Researcher: The target is ferrous iron transport protein A from Bacillaceae.

Target sequence: MLYLHELKIGESAQILDLKETHALIQARLHHLGISEACKVCMKNKLPFGGPCMIECGGQCISMRQNDLKAIRVSKI

Starting nanobody: QVQLQESGGGLVQAGGSLRLSCTASGRTDSLAAMGWFRQAPGKEREFVATVNVGFGPTDYADSVKGRFTISRDNAKNTVYLQMNSLKPEDTAVYYCAAGLIAVGRDASFYDYWGQGTQVTVSS

Modeller: Every structure and binding outcome here is computed, not measured.

Researcher: Numbering each chain sequentially, would F55W in the binder's CDR2 change how it binds?

Modeller: No, predicted binding is essentially the same, so the starting design remains the baseline. Phe55 rests against the target's Asn44, Leu46, Pro51, Cys52, Met53 and Ser62. Tryptophan covers much the same patch, reaches Lys45 and hydrogen-bonds to Ser62, while the binder's Asn52 loses its own bond to that serine. The gains and losses may cancel.

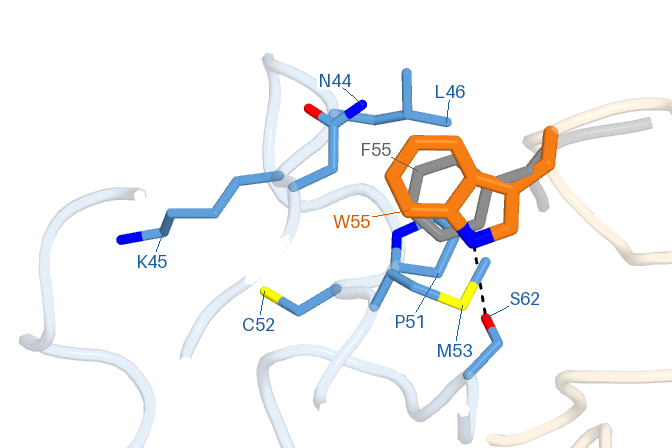
F55W beside target Asn44, Leu46, Met53 and Ser62, with the old side chain gray, the new one orange and target residues blue. These views use one predicted model apiece and draw its polar contacts as dashes; the discussion ignores those that don't recur across predictions.

Researcher: Relative to the baseline, is D111L in CDR3 a tighter or looser binder?

Modeller: Far looser, by prediction, and we drop it. Asp111 lies against the target's Arg28 and forms a salt bridge with it. With leucine, no reliable complex emerges. Leucine is similar in size but uncharged, which suggests the charge pairing matters.

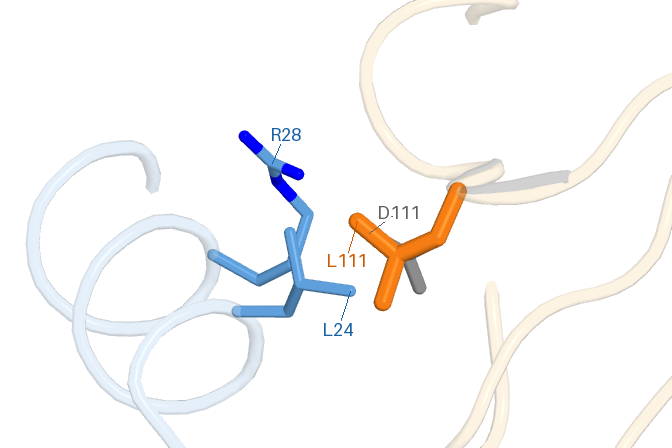
D111L laid onto the earlier design's pose, with target Leu24 and Arg28.

Researcher: If we make A102Y in CDR3, do we lose affinity?

Modeller: No, we gain predicted affinity, and this becomes the baseline. Alanine and tyrosine make the same backbone-to-backbone hydrogen bond with the target's Ser62. Nearby, the binder's Phe109 now leans on target Arg28, while Asp111 loses its close packing there but keeps the salt bridge. The loop may settle differently, though tyrosine's own contacts don't explain the gain.

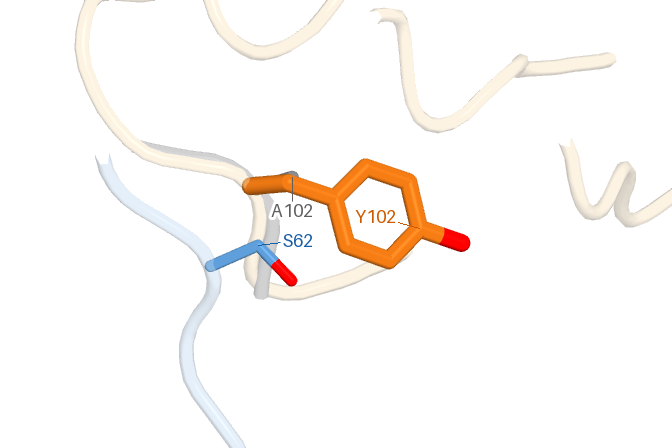
A102Y with target Ser62.

Researcher: What does D111K do to binding?

Modeller: It greatly weakens predicted binding, so the aspartate stays. In the baseline, Asp111 touches the target's Leu24 and pairs with Arg28, whereas the lysine variant has no dependable placement. Lysine would set a positive charge beside another. Both replacements remove the negative charge, probably the common cause.

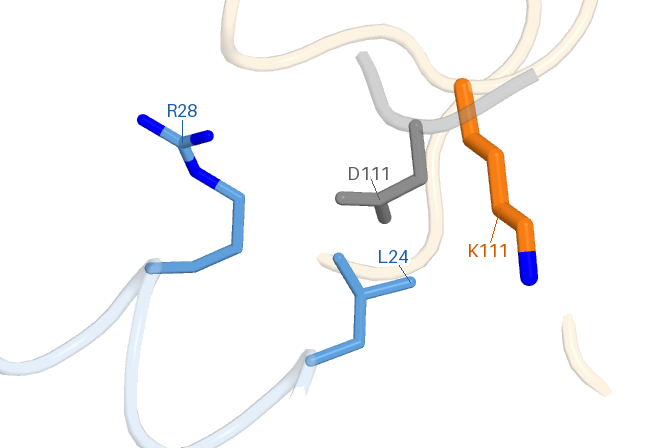
D111K with target Leu24 and Arg28.

Researcher: Would F55L together with F109T, in CDR2 and CDR3, bind any differently?

Modeller: Yes, more weakly in the prediction, and neither is kept. Leu55 holds on to the target's Leu46, Pro51 and Met53 but gives up Asn44, Cys52 and Ser62. Phe109 lay against target Arg28, His31 and Leu32, while threonine only grazes Arg28 and Leu32. The binder's Asp111 regains its packing against Arg28. Losing aromatic surface is a plausible cause, but the two swaps can't be separated.

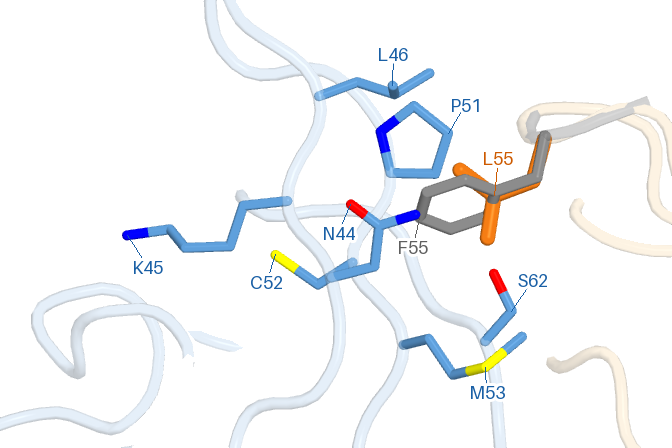
F55L with target Asn44, Leu46, Pro51, Cys52, Met53 and Ser62.

Researcher: Is the variant with D29N in CDR1 and N52D in CDR2 tighter or looser?

Modeller: It is predicted to be tighter, and both swaps enter the baseline. Asp29 had a backbone hydrogen bond to the target's Arg64, which Asn29 only brushes. Asp52 hydrogen-bonds to target Ser62 just as asparagine did, and the binder's Val103 slips away from target Leu32. A carboxylate might accept the serine's bond more strongly, but the contacts show no clear gain, and neither swap can take the credit alone.

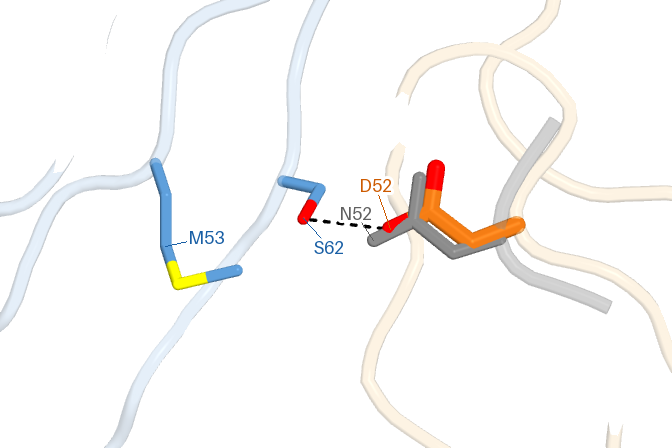
N52D with target Met53 and Ser62.

Researcher: If we combine F55Q and F109T, do we lose affinity?

Modeller: Yes, predicted affinity falls sharply, and the baseline stands. Both rings give way to polar side chains, one at the target's Leu46 and Met53 patch and the other beside its His31 and Leu32. No convincing complex results. The earlier pairing of F109T with leucine at 55 suffered less, hinting that 55 needs hydrophobic character, although the baseline has changed since then.

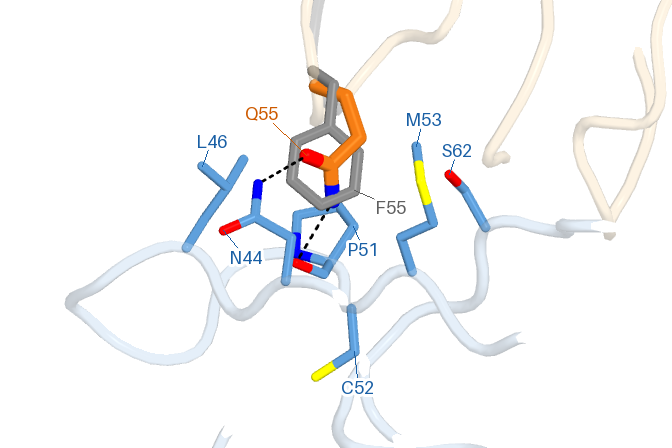
F55Q with target Asn44, Leu46, Pro51, Met53 and Ser62.

Researcher: What do L31S in CDR1 and G54R in CDR2 do together?

Modeller: They weaken modelled binding severely, and both are discarded. The binder's Leu31 had a backbone hydrogen bond to target Arg64, and Gly54 sat lightly against target Leu46, Pro51 and Arg64. The variant can't be placed with confidence. Arginine could crowd that spot and repel Arg64, or serine could unsettle CDR1, and this pair doesn't tell us which.

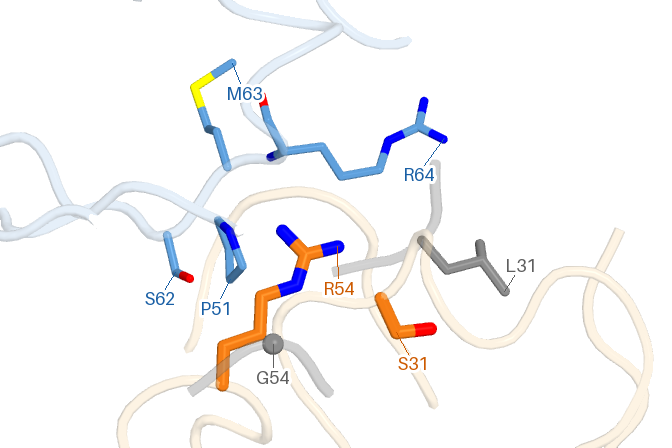
G54R and L31S with target Pro51, Ser62, Met63 and Arg64.

Researcher: Would L100Q in CDR3 make a difference?

Modeller: Yes, binding is expected to be much weaker, so leucine stays. Leu100 nestles against the target's His22, Leu24 and Ile25, and with glutamine the binding arrangement becomes uncertain. A polar amide is probably a poor partner for this largely greasy surface.

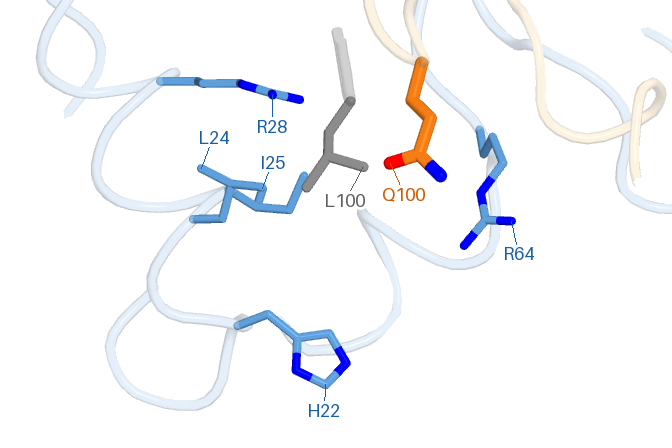
L100Q with target His22, Leu24, Ile25, Arg28 and Arg64.

Researcher: Is G54I alone tighter or looser than the baseline?

Modeller: Much looser in the model, and it is set aside. Glycine makes only glancing contact with the target's Leu46, Pro51 and Arg64, yet isoleucine leaves no trustworthy complex. Since the variant carrying arginine here also fared badly, I infer that there is little room, or that the loop needs a backbone shape that favors glycine.

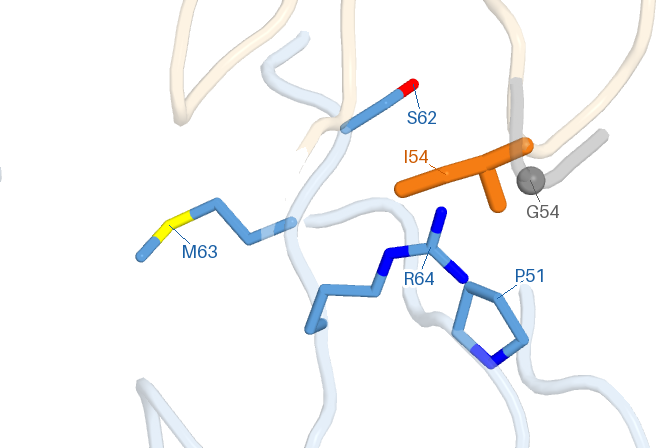
G54I with target Pro51, Ser62, Met63 and Arg64.

Researcher: Does V103W in CDR3 cost us affinity?

Modeller: Yes, computed affinity drops, and we keep valine. Val103 rests on the target's Ile61. Tryptophan retains that contact, reaches Leu32 and Gln59, and hydrogen-bonds to Gln59, but the binder's Leu100 loses its hold on target His22. The larger ring may shift the loop, so extra contacts at one position needn't improve the whole interface.

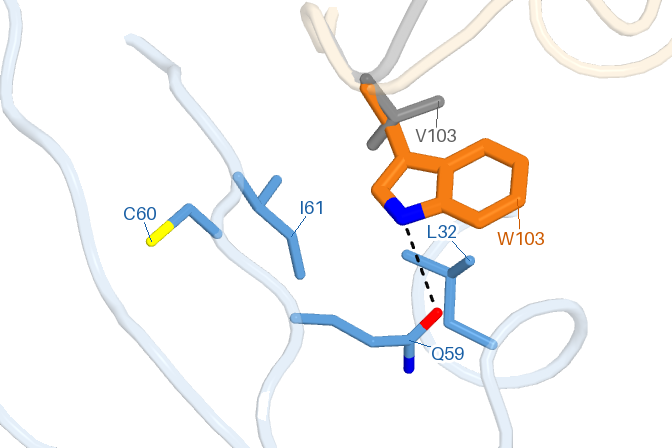
V103W with target Leu32, Gln59, Cys60 and Ile61.

Researcher: What happens with A32P in CDR1 plus F55L?

Modeller: Predicted binding weakens, and neither carries forward. The binder's Ala32 only skims target Ser62 and Met63, whereas proline presses against Met63 and Arg64. Val103 also recovers its contact with target Leu32. Leu55, however, keeps Asn44, Leu46 and Met53 while losing Pro51, Cys52 and Ser62. Both variants containing F55L cover less of this patch and fare worse, which points toward the missing ring, though proline may contribute.

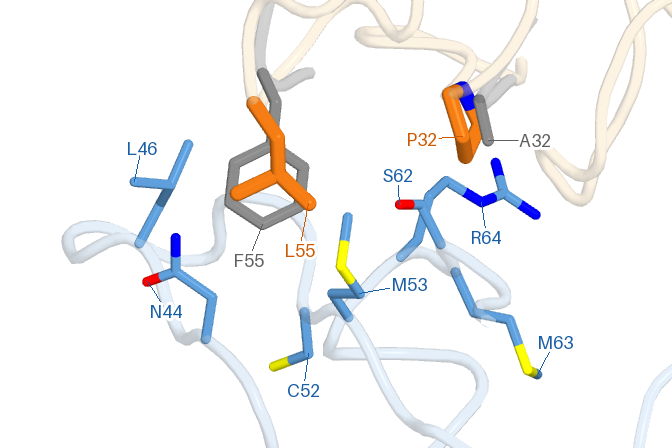
F55L and A32P with target Asn44, Leu46, Met53, Ser62, Met63 and Arg64.

Researcher: Would L100Y bind any differently from the baseline?

Modeller: Yes, the prediction is weaker binding, so Leu100 remains. Tyrosine meets the same target residues, His22, Leu24 and Ile25, so the contacts don't explain the loss. Taken with the larger drop for glutamine, it suggests that this site prefers a nonpolar side chain of leucine's shape.

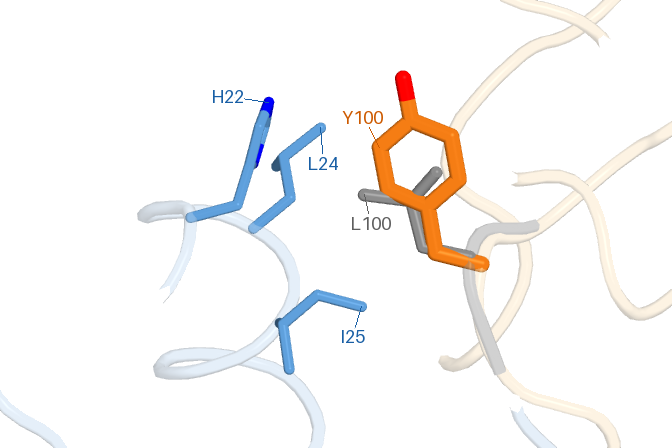
L100Y with target His22, Leu24 and Ile25.

Researcher: Is the A32S variant tighter or looser?

Modeller: Tighter, as predicted, and it becomes the baseline. Like alanine, Ser32 lightly touches the target's Ser62 and Met63, and it now brushes Arg64 too. A small hydroxyl may suit this partly polar spot, but no new hydrogen bond appears, and such a faint contact doesn't establish the reason.

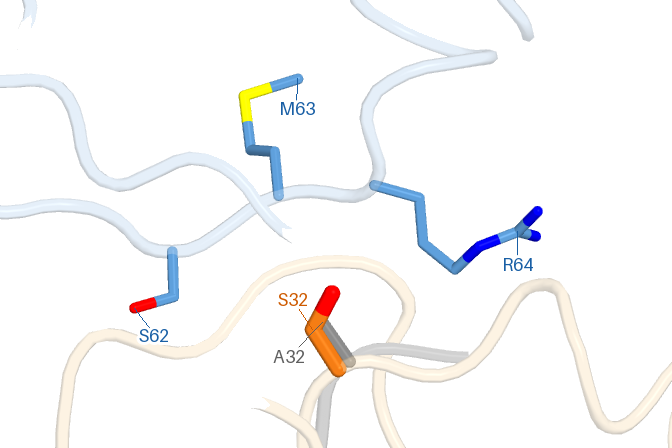
A32S with target Ser62, Met63 and Arg64.

Researcher: If we make D52T in CDR2 and V103Q in CDR3, do we lose affinity?

Modeller: Yes, a great deal of predicted affinity, and the baseline is unchanged. Asp52 hydrogen-bonded to the target's Ser62 and Val103 lay against its Ile61, but the variant yields no credible bound structure. Threonine may not reach the serine, and glutamine puts a polar group against a hydrocarbon side chain. Either or both could be responsible.

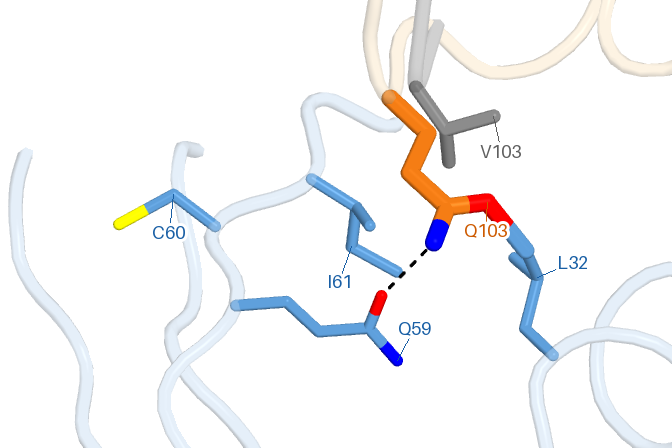
V103Q with target Leu32, Gln59, Cys60 and Ile61.

Researcher: What does F55G do to binding?

Modeller: It weakens predicted binding drastically, so phenylalanine stays. Glycine removes the whole ring that covered the target's Leu46, Pro51, Met53 and their neighbors, and the complex can no longer be modelled reliably. It may loosen the loop as well. This swap comes alone, so it is the clearest evidence that position 55 anchors the interface.

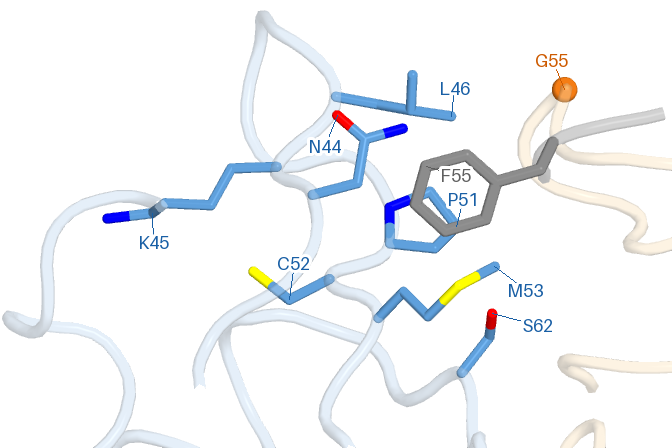
F55G with target Asn44, Leu46, Pro51, Cys52, Met53 and Ser62.

Researcher: Which design is best overall?

Modeller: The one carrying D29N, A32S, N52D and A102Y. It is predicted to bind far better than the start, with a confidently modelled interface.

Final sequence: QVQLQESGGGLVQAGGSLRLSCTASGRTNSLSAMGWFRQAPGKEREFVATVDVGFGPTDYADSVKGRFTISRDNAKNTVYLQMNSLKPEDTAVYYCAAGLIYVGRDASFYDYWGQGTQVTVSS

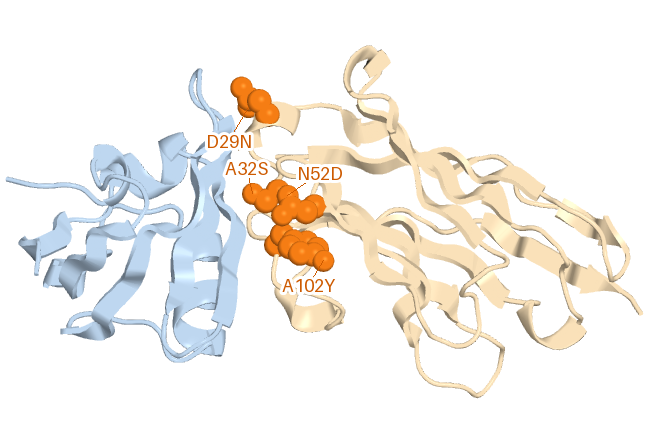
The whole final complex, with the target pale blue, the binder pale orange and side chains that differ from the start as orange spheres.

Researcher: What does this target want from a binder?

Modeller: The predictions favor an aromatic ring at binder position 55 over the target's Leu46, Pro51 and Met53, with phenylalanine and tryptophan about equal. They favor leucine at 100 against target His22, Leu24 and Ile25, and a negative charge at 111 facing target Arg28. The binder's Ile101 meets target Arg28, Ile61 and Met63, though it is never varied. Valine at 103 beside target Ile61 and phenylalanine at 109 beside target His31 and Leu32 look worth keeping, although 109 only changes alongside other swaps.

Hydrogen bonds complete the modelled interface. The binder's Asp52 and the backbone of Tyr102 hold target Ser62, while the backbones of Asn29 and Ser108 engage target Arg64 and Arg28 respectively. Tyrosine at 102 and serine at 32 are each favored over alanine, for unclear reasons.

The predictions argue against bulk at 54, larger aromatic replacements at 100 or 103, shrinking 55, removing the negative charge at 111, and polar side chains on the target's hydrophobic patches.